The target is a DUF4031 domain-containing protein from Alphaproteobacteria.

Target sequence: MTVYVDDVQHKFRHMTMCHMWADTLAELLAMARRIGVQPKWLQQPPKASWVHFDISLGKKDLARKYGAVLTDKFGPVEHLAKLDIASGDLERVKYGQAKLQQVAAARALRSADQ

Starting nanobody (VHH), numbered sequentially along the chain: EVQLVESGGGLVQPGGSLRLSCAASGFTLSSYKISWVRQAPGKGLEWIGRILPDGDIAYNPSLKSLVTISRDNSKNTLYLQMNSLRAEDTATYYCARLDIYDSPDFILFTLYWGQGTTVTVSS

A model of the two together, with the target as the first chain:
């Protein structure tokens, strides 16, 4: 059971937000309840392009306290690529594999921006 | 259409030298950060170095004595000079441009890189 948060700092009104997602919807909803994020705030298709919550930095700290894994800004793309690979559909698997290679390259290139 | 094409790879003897080229089309090379990376068989990607639009160059400290990056703006081409090559330098070498931008849902990026050019260091 794994829930993730990224290190993005997206401004929304007077709050700073990041993304929270999980390996399954059940895990995601369970963490949301535990940290006090209501289910109505769930972002999912067709309204959003993927299944996640936008959470405040305070809620991020709570999620991390309860075992959420911190990822970099490329974590969401990595997650979606892994879902495509897990689908077993030939075209989605090819797409997902190519996307994982791009994430690895992006991470290598970003680490050099010191 | 943005393209990067690597060339100049081949078989070299240990201790030898090789110059790799990265030809850019569809954009002005000197307007972007461009990086060299490599991937040895069965290994992850390793960053070699990068050049900024202003000409500032940085190298991976473990490779700094072995490589030199240069840019010829008139040919829209980036170069990687490699010297004193060793068997562990056997890899596919890529040049890459990474654009990062925000979106409402999550961070987006576009990676432009070519098919790479393979360098084999063997006696």
């Amino acid at each position: 059971m794994t829930v993730y948060v990224d290190d993005v700092q997206h401004k929304f009104r007077h709050m700073t937000m990041c993304h929270m997602w999980a390996d399954t919807l059940a895990e995601l909803l369970a963490m949301a309840r535990r940290i006090g994020v209501q289910p109505k705030w769930l972002q999912q298709p067709p309204k959003a392009s993927w299944v996640h919550f936008d959470i405040s930095l305070g809620k991020k700290d709570l999620a991390r306290k309860y075992g959420a894994v911190l990822t970099d800004k490329f974590g969401p793309v990595e997650h979606l690529a892994k879902l495509d690979i897990a689908s077993g559909d030939l075209e989605r698997v090819k797409y997902g594999q190519a996307k994982l290679q791009q994430v690895a390259a992006a991470r290598a290139l970003r680490s050099a921006d010191q | 259409e943005v393209q990067l094409v690597e060339s100049g790879g081949g078989l070299v003897q240990p201790g030898g030298s090789l110059r790799l080229s990265c030809a850019a089309s569809g954009f002005t090379l000197s307007s972007y950060k461009i990086s060299w990376v490599r991937q040895a068989p069965g290994k992850g990607l390793e960053w070699i170095g990068r050049i900024l639009p202003d000409g500032d160059i940085a190298y991976n400290p473990s490779l700094k004595s072995l490589v030199t990056i240069s840019r010829d703006n008139s040919k829209n081409t980036l170069y990687l000079q490699m010297n004193s090559l060793r068997a562990e330098d056997t890899a596919t070498y890529y040049c890459a441009r990474l654009d990062i931008y925000d979106s409402p849902d999550f961070i987006l990026f576009t990676l432009y890189w070519g098919q790479g050019t393979t360098v084999t260091v063997s006696s």

All structures and outcomes described here are computed predictions, and none comes from a binding experiment.

The first variant, P53A/D56S, leaves the modelled interaction about as strong as in the starting design. Both positions lie in the binder's CDR2, and neither holds a steady contact with the target before or after mutation, which probably explains why the proline ring and the negative charge can go with so little effect. The starting design remains the current lead.

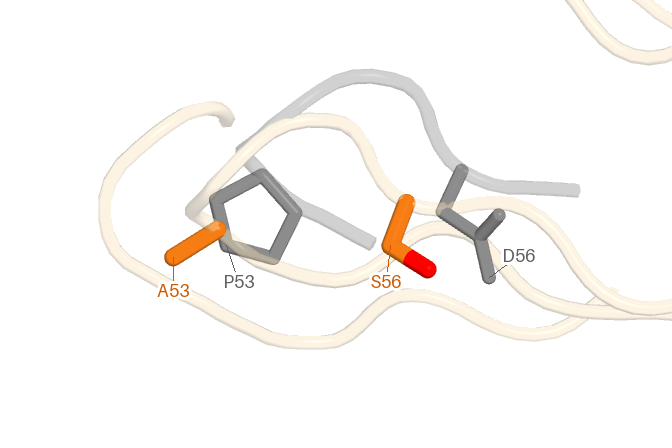
P53A/D56S, with old side chains in gray and new ones in orange; target residues, blue in close-ups, are too distant to be drawn here. Dashes in these pictures mark polar contacts in a single prediction; the text counts only contacts that most of the models share.

A96Q, at the base of CDR3, gives a large predicted loss. A96 rests against target L109, whereas the glutamine variant cannot be placed on the target with confidence. A longer, polar side chain is probably hard to accommodate where a methyl group meets a leucine.

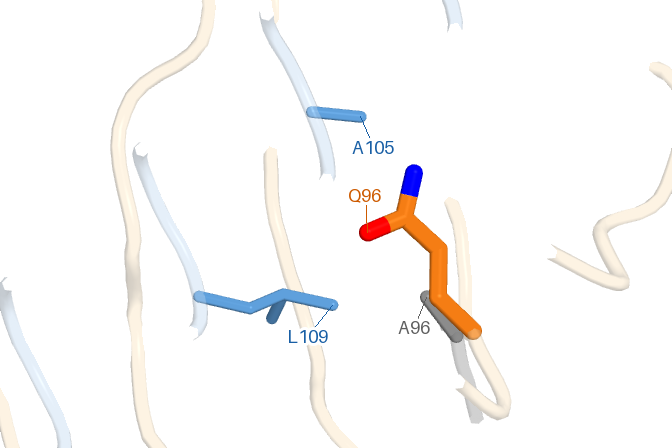
A96Q, shown with target A105 and L109.

With S35G/L98Y, the modelled interaction gets much weaker. In the current lead, S35 in CDR1 only grazes target L109, while L98 in CDR3 lies against A106 and L109 on a target helix. The variant has no reliable binding mode. Tyrosine may crowd that helix and glycine may loosen the binder, but their effects cannot be separated.

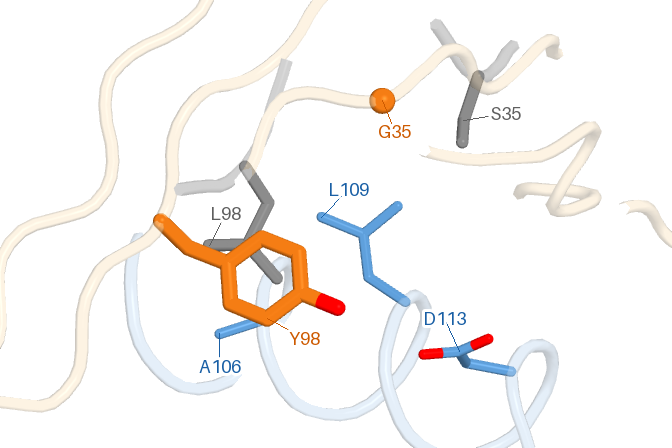
S35G/L98Y beside target A106, L109 and D113.

The CDR3 mutation F109E produces a large predicted loss. The binder's F109 sits among target F74, V77, Q102, V103 and A106, bridging two helical segments. With glutamate, no dependable complex emerges. The likely cost is twofold: a broad aromatic surface is removed, and a charge is offered to a mostly hydrophobic site.

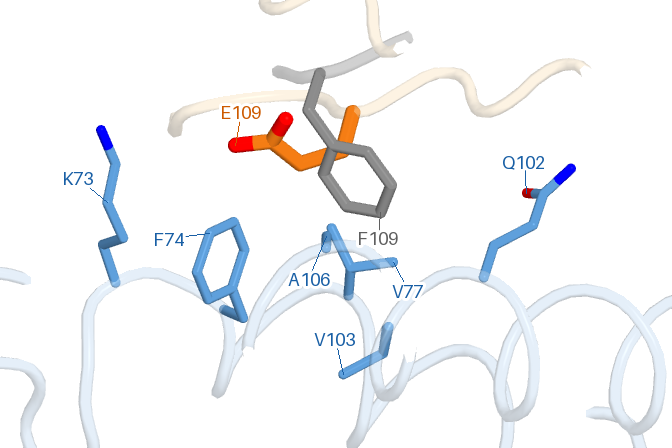
F109E among target F74, V77, Q102, V103 and A106.

L111Y weakens the modelled interaction sharply. L111, near the end of CDR3, contacts target Q102, and the placement of the binder becomes uncertain once tyrosine replaces it. One plausible reading is that the space beside this helix suits an aliphatic side chain better than a larger, rigid ring with a hydroxyl.

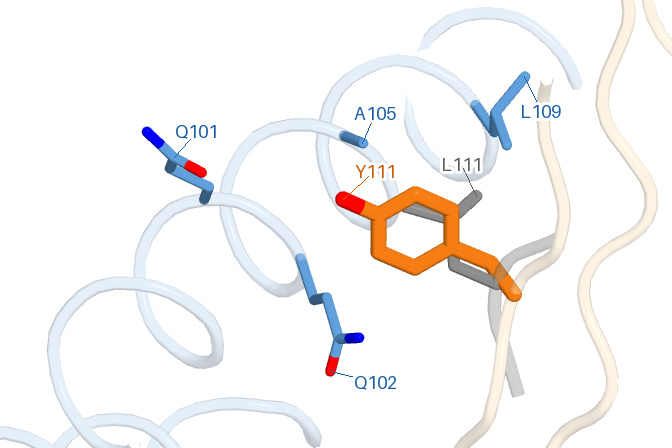
L111Y with target Q101, Q102, A105 and L109.

A predicted loss follows from D105I/F106R, both in CDR3. D105 hydrogen-bonds to target H19 through its backbone, bonds to S49 and leans on W50, while F106 covers target W50, P76, V77 and L80. The variant yields no trustworthy arrangement. Isoleucine has no side-chain hydrogen-bonding group and arginine brings charge to a nonpolar patch, so either mutation could be responsible.

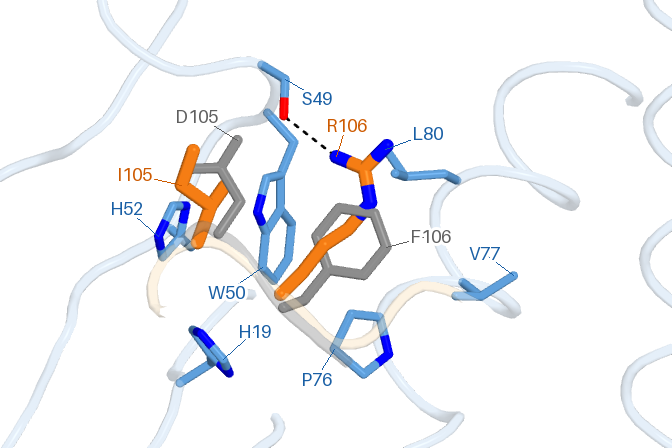
D105I/F106R near target H19, S49, W50, P76, V77 and L80.

F106L gives a predicted gain and becomes the current lead. Leucine meets the same target residues as phenylalanine: W50, P76, V77 and L80. The new contacts arise elsewhere in CDR3, where I100 reaches target F74, D102 forms a salt bridge with target K73, and the P104 backbone hydrogen-bonds to target H19. The smaller side chain appears to preserve the hydrophobic contact while letting the surrounding loop settle more closely.

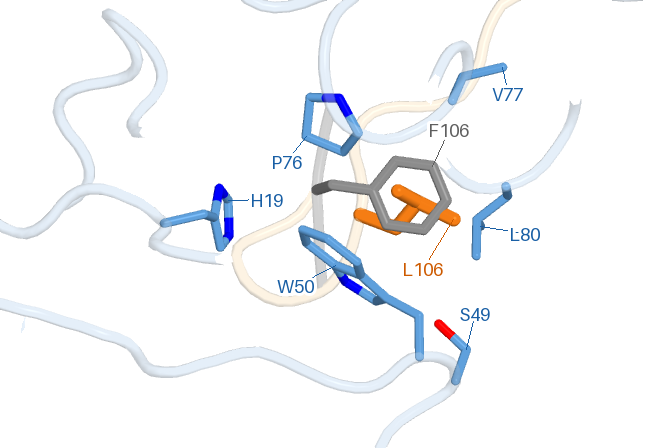
F106L against target W50, P76, V77 and L80.

On this new background, L111Q causes a large predicted loss. Glutamine keeps the contact with target Q102 and adds a hydrogen bond to its backbone, but binder I107 loses target V8 and binder F109 loses target A106. The added bond apparently does not repay the lost nonpolar packing or the cost of drawing an amide out of water.

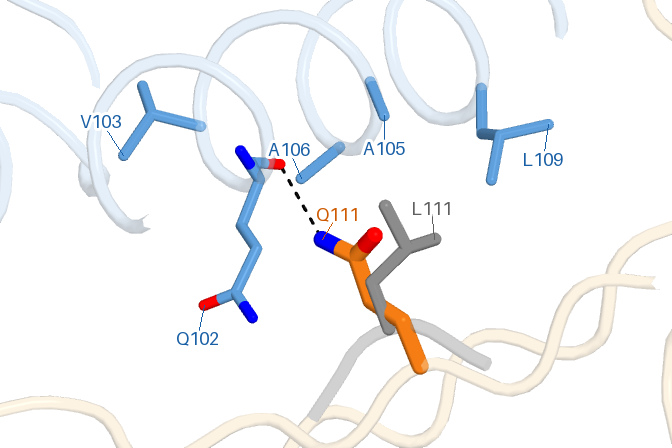
L111Q alongside target Q102, A105, A106 and L109.

The modelled interaction is far weaker with I100Y/D105Y. In the current lead, I100 touches target F74, and D105 lies against target A48 while hydrogen-bonding to H19, S49 and W50, partly through its own backbone. The double mutant has no well-defined position on the target. A bulky ring at 105 could disrupt this close polar fit, although the tyrosine at 100 may also contribute.

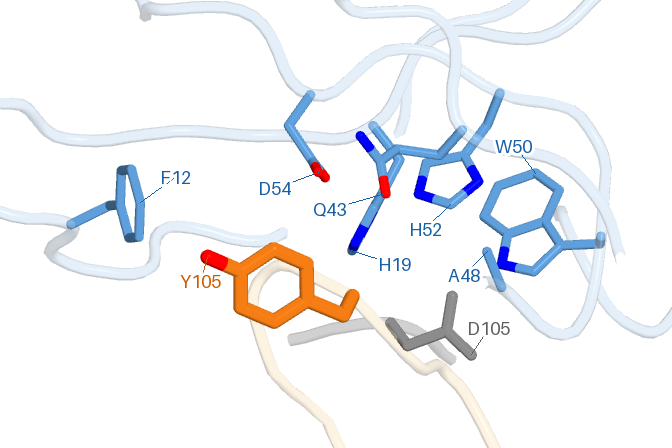
D105Y, with target H19, A48, W50 and H52 among the residues drawn.

I107V strengthens the modelled interaction and is carried forward with F106L. Isoleucine at this CDR3 position contacts target V8 and K73, whereas valine, one carbon smaller, retains only K73. Binder F109 also gives up its contact with target V77. Since contacts are only lost, they do not explain the predicted gain.

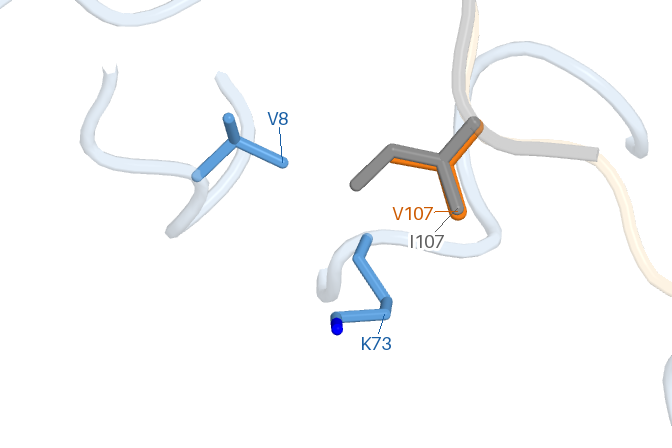
I107V with target V8 and K73.

K33N/L108I is essentially neutral in the prediction, and the current lead is kept. In CDR1, the salt bridge from K33 to target D113 gives way to a hydrogen bond from asparagine. In CDR3, residue 108 only brushes target V77 as either isomer, and L106 loses its contact with V77. A neutral polar partner for D113 thus seems tolerable at position 33, at least in this pairing.

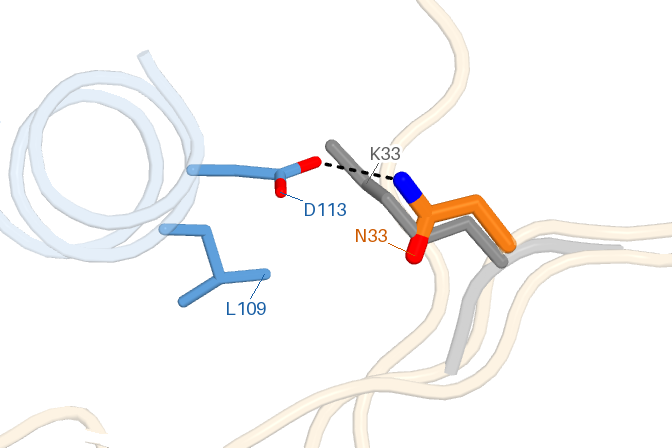
K33N beside target L109 and D113.

For I100Q, the result is a large predicted loss. Isoleucine lies against target F74, while glutamine instead contacts target K73 and hydrogen-bonds to it. Binder F109 regains target V77, but that does not rescue the variant. As with L111Q, a new hydrogen bond seems a poor exchange for nonpolar contact, here with an aromatic ring.

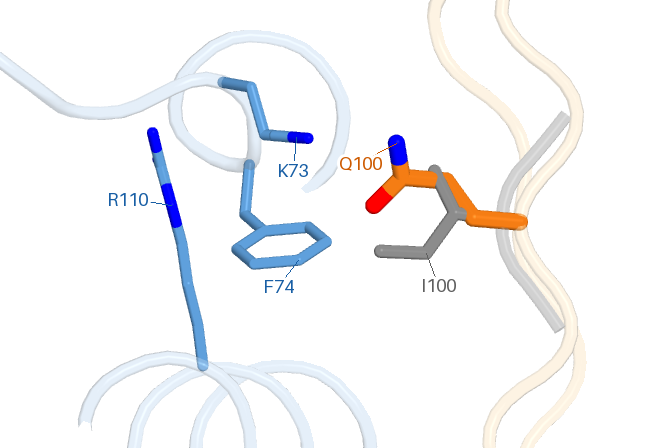
I100Q near target K73, F74 and R110.

S35H/F109G makes the modelled interaction much weaker. Glycine removes the entire side chain that engages target F74, Q102, V103 and A106, and histidine adds bulk where S35 skims target L109. No convincing complex is predicted. Loss of the phenylalanine is a likely cause, in line with F109E, but this pair does not isolate it.

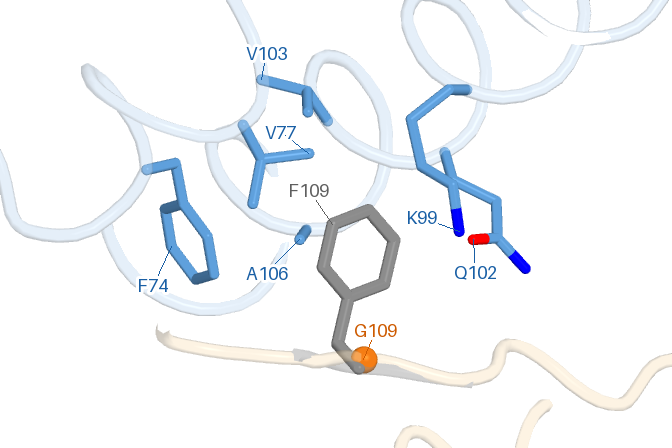
F109G among target F74, V77, Q102, V103 and A106.

S35R/L111I yields a predicted gain, and both mutations join F106L and I107V in the current lead. Where serine hardly reached the target, R35 lies along target L109, hydrogen-bonds to its backbone and forms a salt bridge with target D113, while binder R50 loses its own bridge to D113. L111 had only glancing contact with target Q102, A105 and L109 in the preceding lead, whereas I111 sits against A105, A106 and L109. Framework L45 also picks up target A108. Both mutations plausibly improve the fit to the same helix, one through reach and charge and the other through shape, so neither can be credited alone.

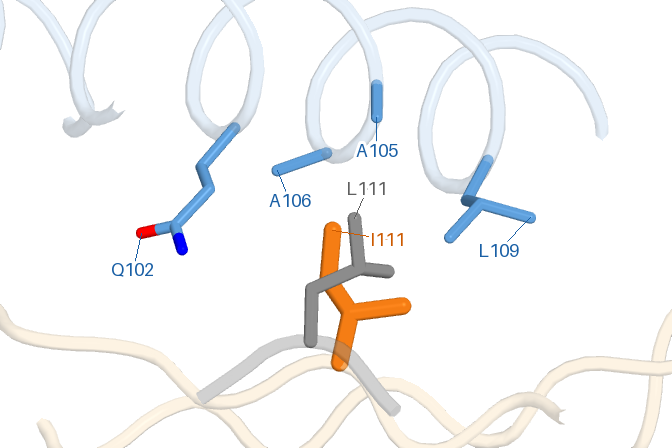
L111I alongside target Q102, A105, A106 and L109.

A large predicted loss accompanies L98D/L106K. In the current lead, L98 contacts target A106, L109 and R110, and L106 occupies the patch formed by target W50, P76, V77 and L80. With both leucines replaced, the binder is no longer positioned reliably. Burying charges on these largely nonpolar surfaces is probably costly, even with target R110 as a possible partner for aspartate.

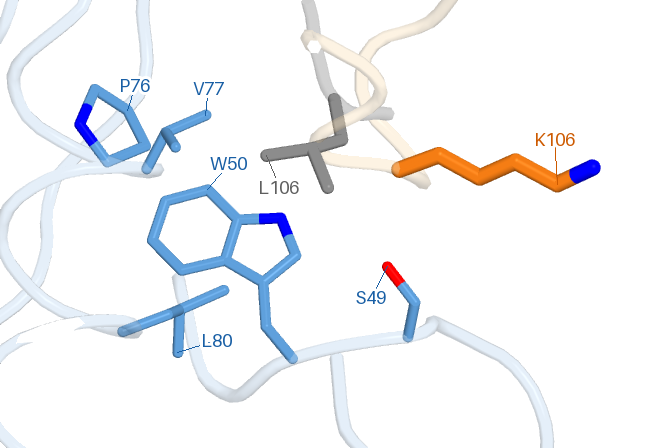
L106K with target W50, P76, V77 and L80.

I100Y on its own weakens the modelled interaction. Tyrosine keeps the contacts that isoleucine now makes with target K73 and F74, and binder F109 regains target V77, but binder V107 loses K73. The ring may supply useful nonpolar surface while being bulky enough to shift the neighboring loop.

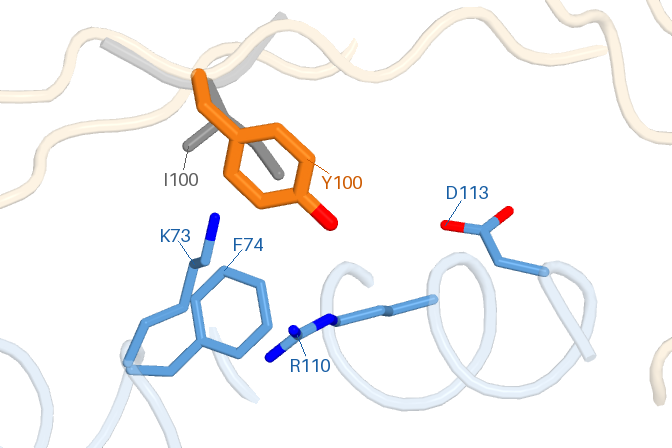
I100Y near target K73, F74, R110 and D113.

I100L also brings a predicted loss. Leucine retains target F74 but exchanges K73 for R110, and binder L98 loses target A106. Because leucine and isoleucine are alike in size and hydrophobicity, the difference points to shape, with branching close to the backbone apparently fitting this site better.

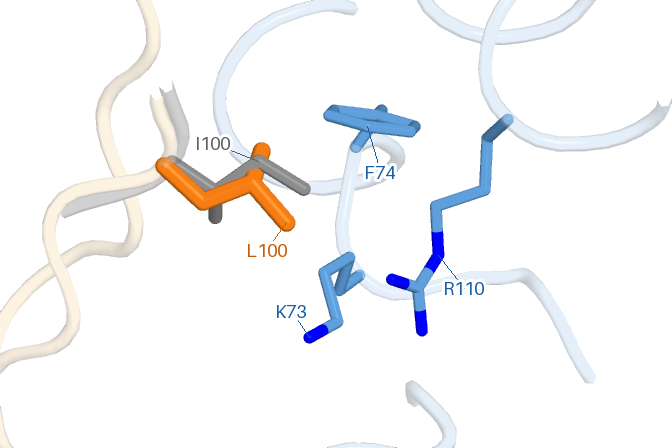
I100L beside target K73, F74 and R110.

The reversion L106F makes the modelled interaction far weaker. Leucine engages target W50, P76, V77 and L80, whereas the restored phenylalanine makes only marginal contact with target S49 and W50. Phenylalanine did cover this patch in the starting design, which suggests that the loop as now arranged has less room for it. Leucine is preferred in both backgrounds and is retained.

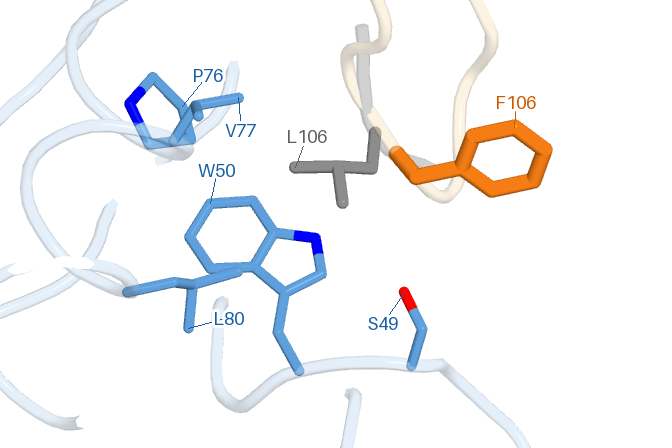
L106F with target S49, W50, P76, V77 and L80.

The best design of the series is S35R/F106L/I107V/L111I, which shows a large predicted gain over the starting nanobody and has a confidently modelled interface.

Final sequence: EVQLVESGGGLVQPGGSLRLSCAASGFTLSSYKIRWVRQAPGKGLEWIGRILPDGDIAYNPSLKSLVTISRDNSKNTLYLQMNSLRAEDTATYYCARLDIYDSPDLVLFTIYWGQGTTVTVSS

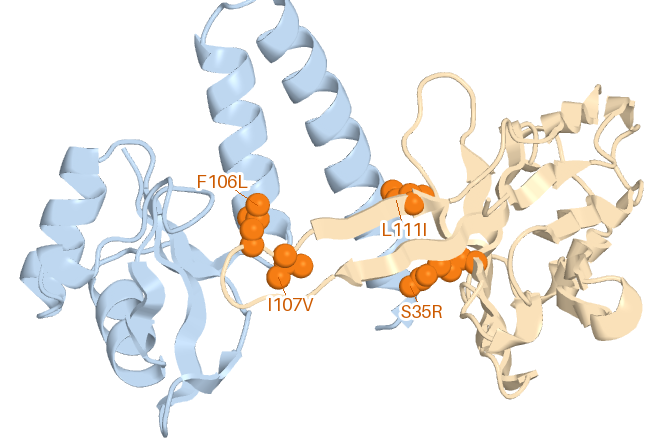
The whole final complex, with the target in pale blue, the binder in pale orange and the side chains that differ from the start as orange spheres.

Against this target, the predictions favor a binder whose CDR3 presents closely fitted hydrophobic side chains. Leucine at 106 suits the patch of target W50, P76, V77 and L80 better than phenylalanine. Isoleucine at 100, against target K73 and F74, outperforms leucine, tyrosine and especially glutamine. F109 spans target F74 and the helix bearing Q102, V103 and A106. Along that helix, the binder's small A96 and aliphatic L98 and I111 gather around target L109, supported by framework V37, L45, W47 and W113. Valine is preferred to isoleucine at 107, for reasons the contacts leave open.

Polar contacts border this core. Binder D102 pairs with target K73, P104 and D105 hydrogen-bond to target H19, and D105 also holds the target loop at S49 and W50. Binder K33 and R35 both pair with target D113, although asparagine appears tolerable at 33 and the predicted benefit of R35 is seen only together with I111.

The predictions argue against glutamine at binder positions 96, 100 and 111, even where it adds a hydrogen bond, against aromatic rings at 100, 106 and 111, and against glutamate at 109. Charges at 98 or 106, tyrosine at 98, glycine at 109 and replacement of D105 also look unfavorable, though that evidence comes only from paired mutations.